Client: The target is a lysozyme inhibitor LprI family protein from Paraburkholderia.

Target sequence: MISKYLSSSLATPYFVAATLLAGNGPAFAGACASVSGGIGLESANRSLSCASAVLKRNDALMNSVYKKLVGVLKDEPDDEHYTKSQIITAQRAWVAFRDSECDFRVSLAGGARQWDEVNRTECMSELTKDRTDVLSRYFQQANDR

Starting binder: DDFVDDATEEELKILAQIDVEDARERLGLSDSDEEDEDFDKYSPEQLKKLIRDYFKAVEKLAQ

Structure prediction before any mutation:
């Protein structure tokens, strides 16, 4: 049933109703558990490869929404509203925040040091998913005005 | 789209499952009432197509 809407024949009508819902979807930390299998160096490599693929997916989706948001905004100097310039600056600052926040969270958790990069990458994936939801709400707000 | 080309078959199955869960959330469906999709029956090329199609569908929703 559900795999049907991943096909091209079902992709369009069912996704319109779900657009811009604020979601606290599950953290993607567990998504790669099936590939880690065991304790060796190969397990750590598979876990990082998988976590990196998830981050790349989430980053691509965030950047797609971000580009659309920037495309519908304009600065309005007469009103002293600079929404386009401001979201560009905010997004750059947010990327720096994400990277630093995940460095902090990994070291605060105090887990095994050899898994730090896996855990950092999973943290970044979660924050990136959350940012995509925020940017989507901004896009809806921008289109409503 | 380069994230799809570099992924292993196991990673492609994981990415497809994430897309299904993301779509379920967007549609407001309860995951407690849904059965897991069996992606083992799909070829790697079928998985890549499904993942790319979902990405394009999400892009269209913001039009």
């Amino acid at each position: 049933m559900i795999s049907k809407y991943l096909s091209s024949s079902l992709a369009t009508p069912y996704f319109v109703a779900a657009t811009l819902l604020a979601g606290n979807g599950p953290a993607f930390a567990g998504a790669c558990a099936s590939v880690s299998g065991g304790i060796g160096l190969e397990s750590a490599n598979r876990s990082l490869s998988c976590a990196s693929a998830v981050l790349k997916r989430n980053d691509a989706l965030m950047n797609s929404v971000y580009k659309k948001l920037v495309g519908v905004l304009k600065d309005e100097p007469d009103d002293e509203h600079y929404t386009k310039s401001q979201i560009i600056t905010a997004q750059r600052a947010w990327v720096a925040f994400r990277d630093s926040e995940c460095d902090f969270r990994v070291s605060l958790a105090g887990g095994a040091r050899q898994w730090d990069e896996v855990n950092r990458t999973e943290c970044m994936s979660e924050l990136t998913k959350d940012r995509t939801d925020v940017l989507s709400r901004y896009f809806q707000q921008a289109n409503d005005r | 789209d380069d994230f799809v080309d570099d992924a292993t078959e196991e990673e492609l199955k994981i990415l497809a499952q994430i897309d299904v869960e993301d779509a379920r959330e967007r549609l407001g469906l309860s995951d407690s009432d849904e059965e897991d999709e069996d992606f083992d029956k799909y070829s790697p090329e079928q998985l890549k197509k499904l993942i790319r199609d979902y990405f394009k569908a999400v892009e269209k929703l913001a039009q």

Consultant: Every structure and every shift in binding discussed here is computed, with nothing measured.

Client: What does Asp19Val do to the binder?

Consultant: It is far inferior to the starting design by the score. Asp19, on the binder's first helix, forms a salt bridge with the target's Arg57, and with valine there is no reliable placement of the binder. Valine cannot pair with a positive charge, so losing that bridge is the likely cause.

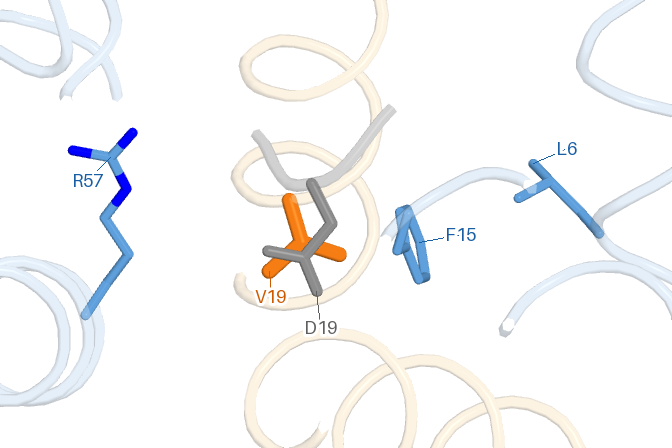
Asp19Val near the target's Leu6, Phe15 and Arg57, with the old side chain gray, the new one orange and target residues blue. The close-ups each come from a single predicted structure, whose polar contacts are dashed; the text follows the consensus of the predictions, so the two can differ.

Client: How does Glu59Trp compare?

Consultant: By the score, it too is far inferior. Glu59, on the second helix, hydrogen-bonds to the target's Ser64 and has a backbone hydrogen bond with its Lys68. The tryptophan variant finds no convincing way to dock, perhaps because a bulky ring cannot stand in for a carboxylate at this polar spot.

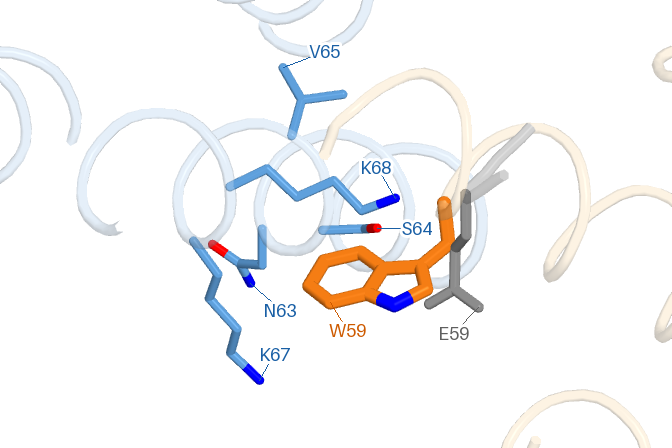
Glu59Trp overlaid on the parent's pose, beside the target's Ser64, Val65 and Lys68.

Client: And Val20Glu?

Consultant: That change is far inferior by the score. Val20, in the first helix, only grazes the target's Ile2 and Tyr5, yet glutamate leaves the binding mode uncertain. A charge may be unwelcome beside those nonpolar groups, though such light contact hardly explains so large a drop.

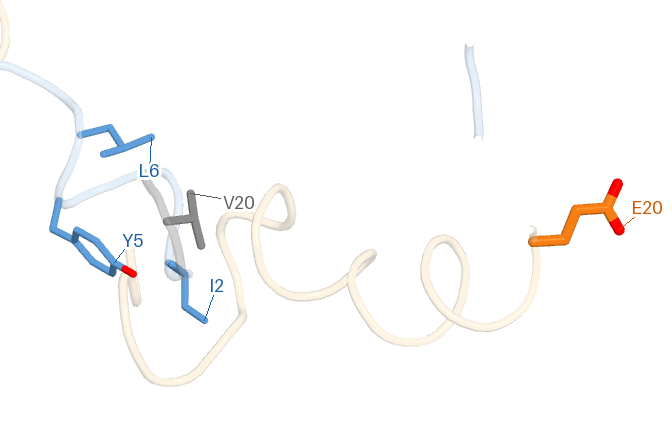
Val20Glu overlaid on the parent's pose, with the target's Ile2, Tyr5 and Leu6.

Client: What comes of Ile18Glu?

Consultant: A design far inferior to the parent by the score. Ile18 extends from the first helix to rest against the target's Phe28, Ala31, Val54 and Arg57, and no dependable complex emerges with glutamate. Burying a carboxylate in this mostly hydrophobic patch probably costs more than the nearby arginine can repay.

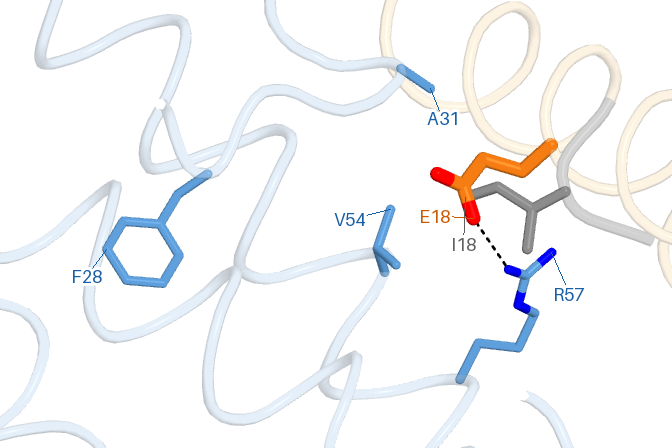
Ile18Glu among the target's Phe28, Ala31, Val54 and Arg57.

Client: Where does Ala16Pro land?

Consultant: It is far inferior by the score. Ala16 has no lasting contact with the target, but the proline variant cannot be placed with confidence. Proline lacks the backbone hydrogen that a helix needs, so it plausibly distorts the first helix, which presents the binder's Leu15, Ile18 and Asp19.

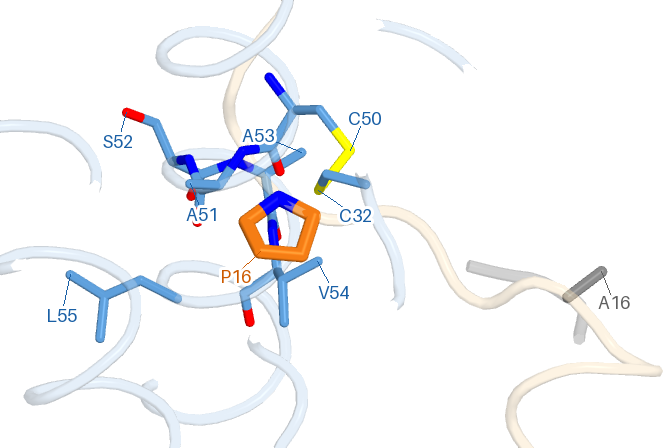
Ala16Pro overlaid on the parent's pose, with the target's stretch from Cys50 to Leu55.

Client: What about Ile14Val?

Consultant: This one is superior by the score and becomes the parent. Valine, a methylene smaller, lies against the target's Ala31 and Cys50 just as isoleucine does. The binder shifts, bringing its Val20 against the target's Tyr5 and its Leu27 against the target's Pro13, while its Ala62 leaves the target's Phe139. The smaller side chain may let the first helix settle more comfortably.

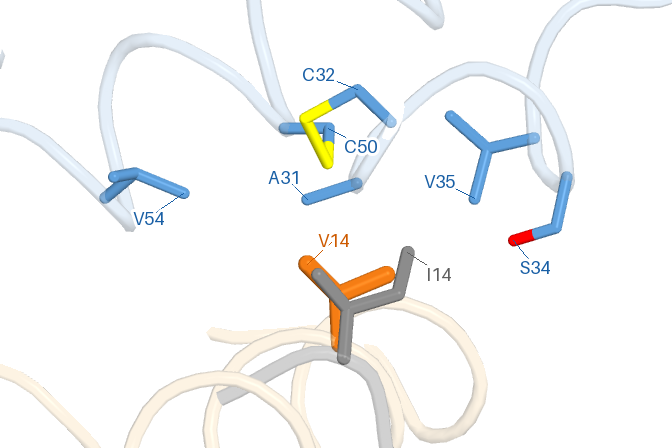
Ile14Val with the target's Ala31, Val35, Cys50 and Val54.

Client: How does Glu11Gln fare on that parent?

Consultant: By the score it is far inferior. Glu11, early in the first helix, lies against the target's Ser49 and Cys50, hydrogen-bonding to the serine and to the cysteine's backbone. With glutamine the docking becomes unreliable. The shape is almost the same, which suggests that the charge, or having both oxygens free to accept hydrogen bonds, is what matters.

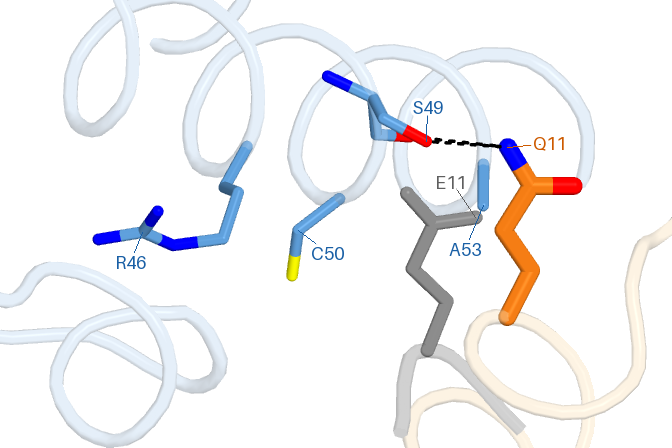
Glu11Gln beside the target's Arg46, Ser49, Cys50 and Ala53.

Client: What is the result for Leu50Asn in the binder?

Consultant: The variant is far inferior by the score. In the parent, Leu50 on the second helix leans on the target's Ile2, whereas the asparagine version has no trustworthy pose. A short polar amide is probably a poor substitute in that greasy contact.

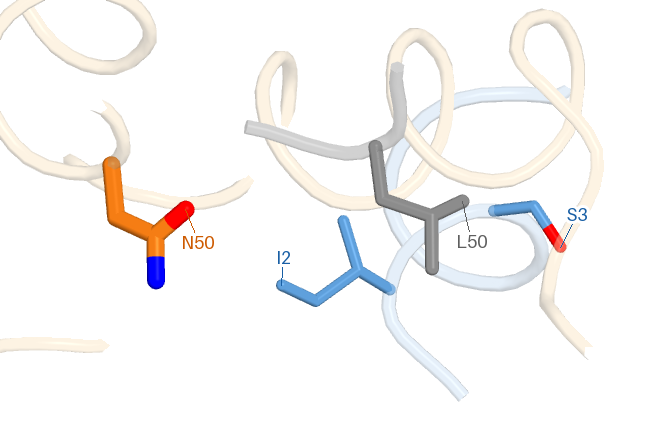
Leu50Asn overlaid on the parent's pose, near the target's Ile2 and Ser3.

Client: And Leu50Glu at the same position?

Consultant: Again far inferior by the score, with no settled arrangement to replace leucine's contact with the target's Ile2. Since a neutral amide and a longer acid fare alike, the shared problem seems to be lost hydrophobic character. Leucine could also be supporting the binder's own fold.

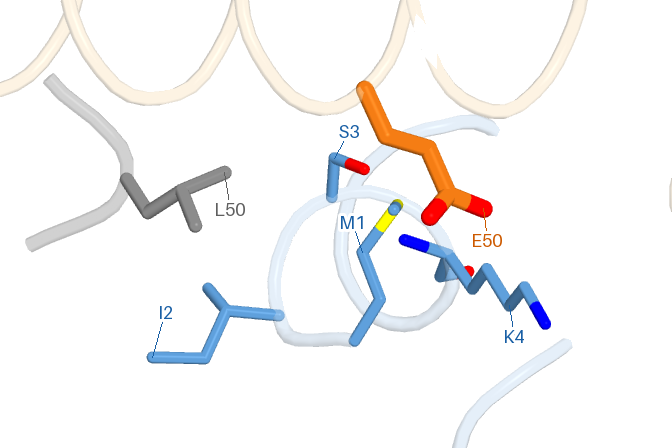
Leu50Glu overlaid on the parent's pose, with the target's Met1, Ile2, Ser3 and Lys4.

Client: What happens with Glu37Tyr?

Consultant: It is about level with the parent by the score, and is not kept. Glu37, in a binder loop, just brushes the target's Met1 and Ile2, and tyrosine makes no persistent contact. The binder moves, and its Val20 and Leu27 come away from the target's Tyr5 and Pro13, hinting that those contacts count for little.

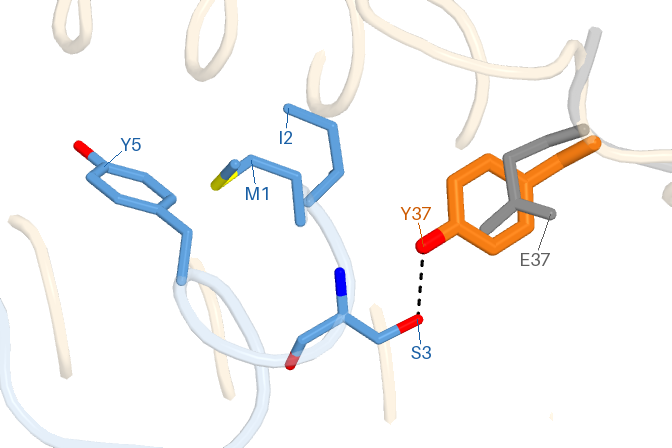
Glu37Tyr near the target's Met1, Ile2, Ser3 and Tyr5.

Client: How does Asp19Val do now that the parent carries Val14?

Consultant: It remains far inferior by the score. The parent's Asp19 still pairs with the target's Arg57, and valine again leaves the binder without a credible position. The same result in both backgrounds strengthens the case for an acid here.

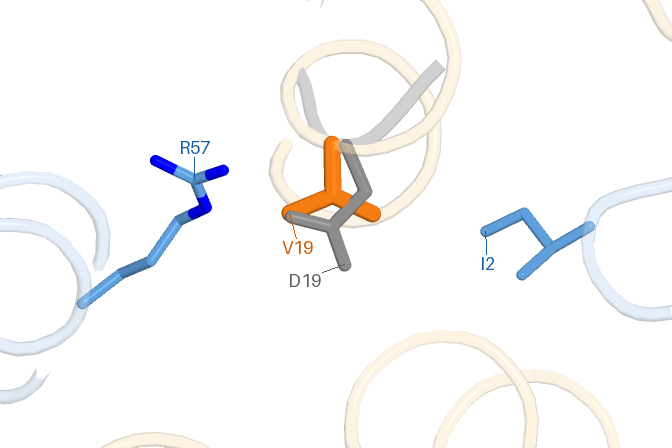
Asp19Val overlaid on the parent's pose, with the target's Ile2 and Arg57.

Client: What does Gln46Glu give?

Consultant: A design superior by the score, so Glu46 joins Val14 in the parent. Neither glutamine nor glutamate at this second-helix position touches the target consistently, and the binder's Val20 and Leu27 lose their contacts with the target's Tyr5 and Pro13. The contacts do not explain the gain. An acid near the start of a helix can stabilize it, but that is only a possibility here.

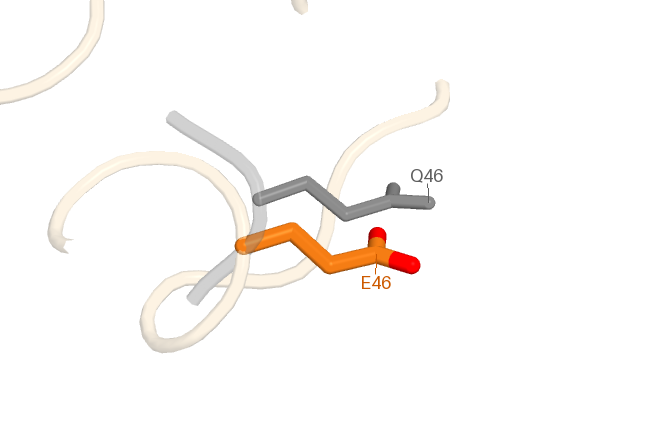
Gln46Glu on the binder, with no target residue close enough to be drawn.

Client: How about Arg26His?

Consultant: The score puts it as inferior, and arginine stays. Arg26, in the first helix, only skims the target's Val16, while histidine rests on the target's Ala18 and hydrogen-bonds to its backbone. However, the binder shifts and its Glu59 loses the hydrogen bond to the target's Ser64. The local gain may not cover that loss elsewhere.

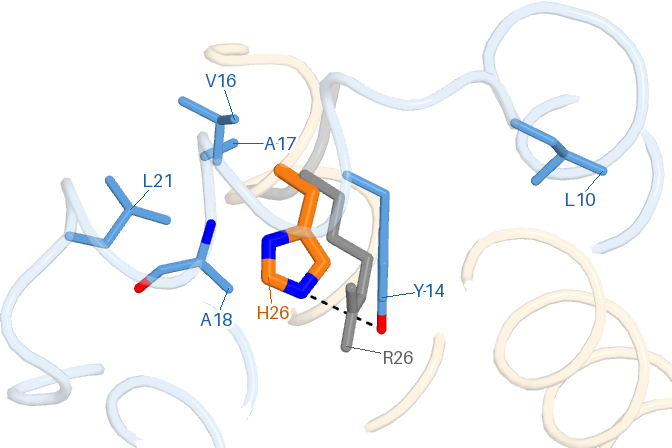
Arg26His with the target's Tyr14, Val16, Ala17 and Ala18.

Client: What is the effect of Glu10Met?

Consultant: It is far inferior by the score. Glu10, near the start of the first helix, makes only glancing contact with the target's Val35, yet methionine yields no well-defined complex. That contact does not account for the result, and the acid may instead matter to the helix itself or to the binder's overall charge.

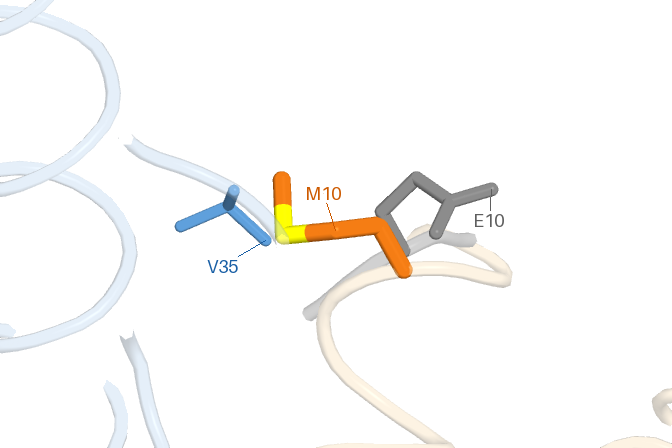
Glu10Met beside the target's Val35.

Client: And Glu11Gln, with Glu46 now in the parent?

Consultant: By the score, it is once more far inferior. Glutamate holds its hydrogen bonds to the target's Ser49 and the backbone of Cys50, while glutamine gives no secure placement. An acid added elsewhere on the binder apparently cannot make up for this one.

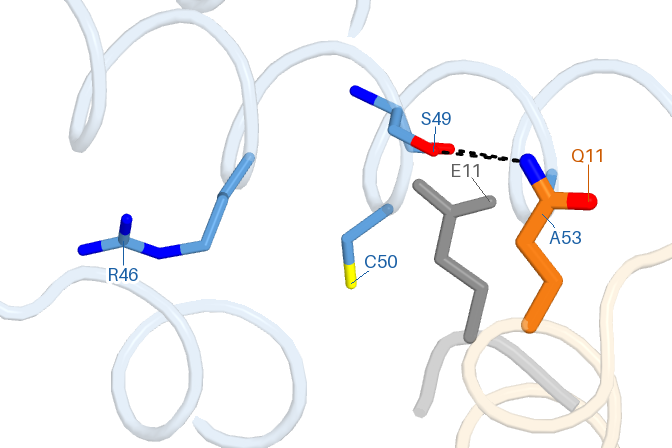
Glu11Gln with the target's Arg46, Ser49, Cys50 and Ala53.

Client: Where does Phe55Tyr come out?

Consultant: Far inferior to the parent by the score. Phe55, on the second helix, sits against the target's Ala60 and Leu61, and the tyrosine variant does not dock convincingly. Only a hydroxyl is added, so this nonpolar site probably lacks either room or a hydrogen-bonding partner for it.

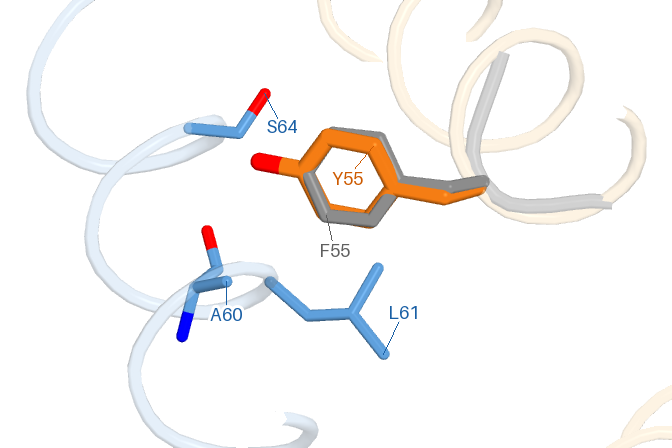
Phe55Tyr overlaid on the parent's pose, by the target's Ala60, Leu61 and Ser64.

Client: What does Val58Leu do?

Consultant: It is far superior by the score and is carried forward. Val58, on the second helix, presses against the target's Leu61, whereas leucine only lightly touches that residue and the target's Arg57. The pose shifts, and the gains appear elsewhere. The binder's Asp22 now nestles against the target's Arg57, its Arg26 forms a salt bridge with the target's Asp133, and its Ala62 makes a backbone hydrogen bond with the target's Ser136. Leucine therefore seems to help by reseating the binder, more than through any grip of its own.

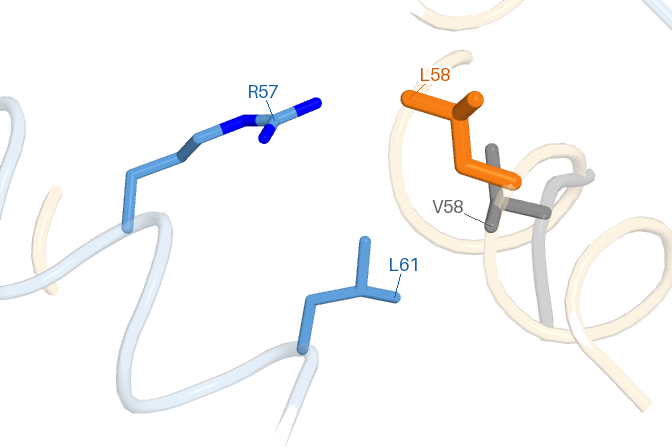
Val58Leu next to the target's Arg57 and Leu61.

Client: And Gln63Tyr?

Consultant: That step is inferior by the score, so the parent stands. Gln63, at the binder's C-terminal end, lies against the target's Lys68 and Phe139, and tyrosine does the same. The binder shifts and its Phe55 picks up contact with the target's Arg57, so these contacts offer no clear reason for the decline.

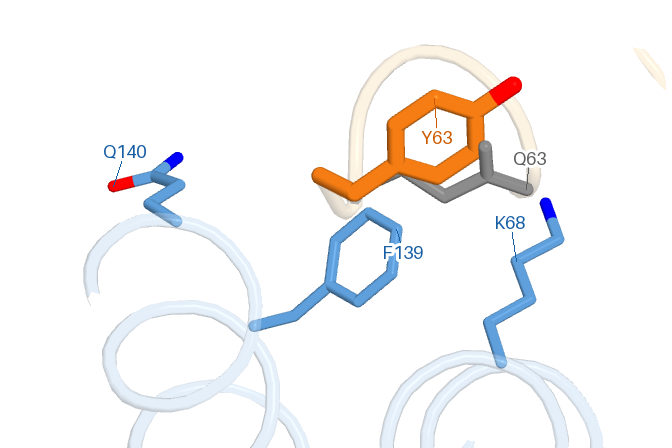
Gln63Tyr with the target's Lys68, Phe139 and Gln140.

Client: Which design is best overall?

Consultant: The one carrying Ile14Val/Gln46Glu/Val58Leu. It is far superior to the starting design by the score, and its interface is predicted with confidence.

Final binder: DDFVDDATEEELKVLAQIDVEDARERLGLSDSDEEDEDFDKYSPEELKKLIRDYFKALEKLAQ

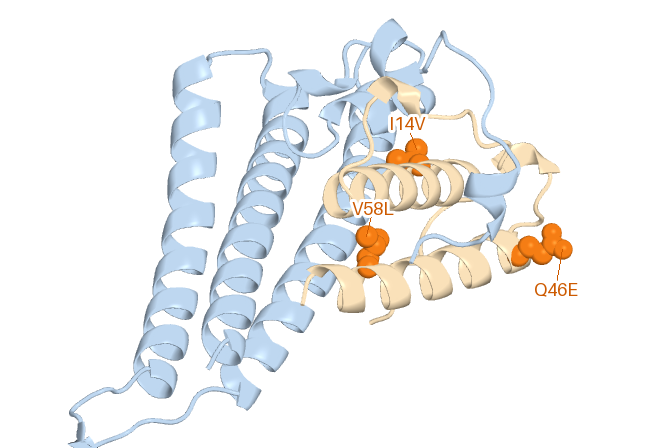
The whole final complex, with the target pale blue, the binder pale orange and the side chains that differ from the start as orange spheres.

Client: What does this target want from a binder?

Consultant: The predictions favor hydrophobic contact flanked by well-placed acids, centered on the target's Arg57. On the binder's first helix, Leu15 and Ile18 cover the target's Val54 and its neighbors, and at position 14 valine suits the target's Ala31 and Cys50 better than isoleucine. The binder's Glu11 should stay a carboxylate facing the target's Ser49 and Cys50, and its Asp19 an acid paired with the target's Arg57.

In the final model the binder's Asp22 also bridges to that arginine, its Glu25 to the target's Lys129, and its Arg26 to the target's Asp133. The binder's Phe3 lies on the target's Lys56, Arg57 and Ala60. Positions 3, 15, 22 and 25 are never varied, so their importance is inferred from contacts alone.

On the second helix, the predictions favor an unsubstituted phenyl ring at 55 against the target's Ala60 and Leu61, glutamate at 59 for the target's Ser64, and leucine at both 50 and 58. They also favor glutamate at the binder's positions 10 and 46, for reasons the contacts leave open.

They argue against proline within the first helix, acids at binder positions 18 and 20, polar side chains at 50, histidine at 26, and large aromatic rings at 59 or 63. A new contact is not enough to recommend a change, because predicted binding here seems to depend on how the whole binder sits.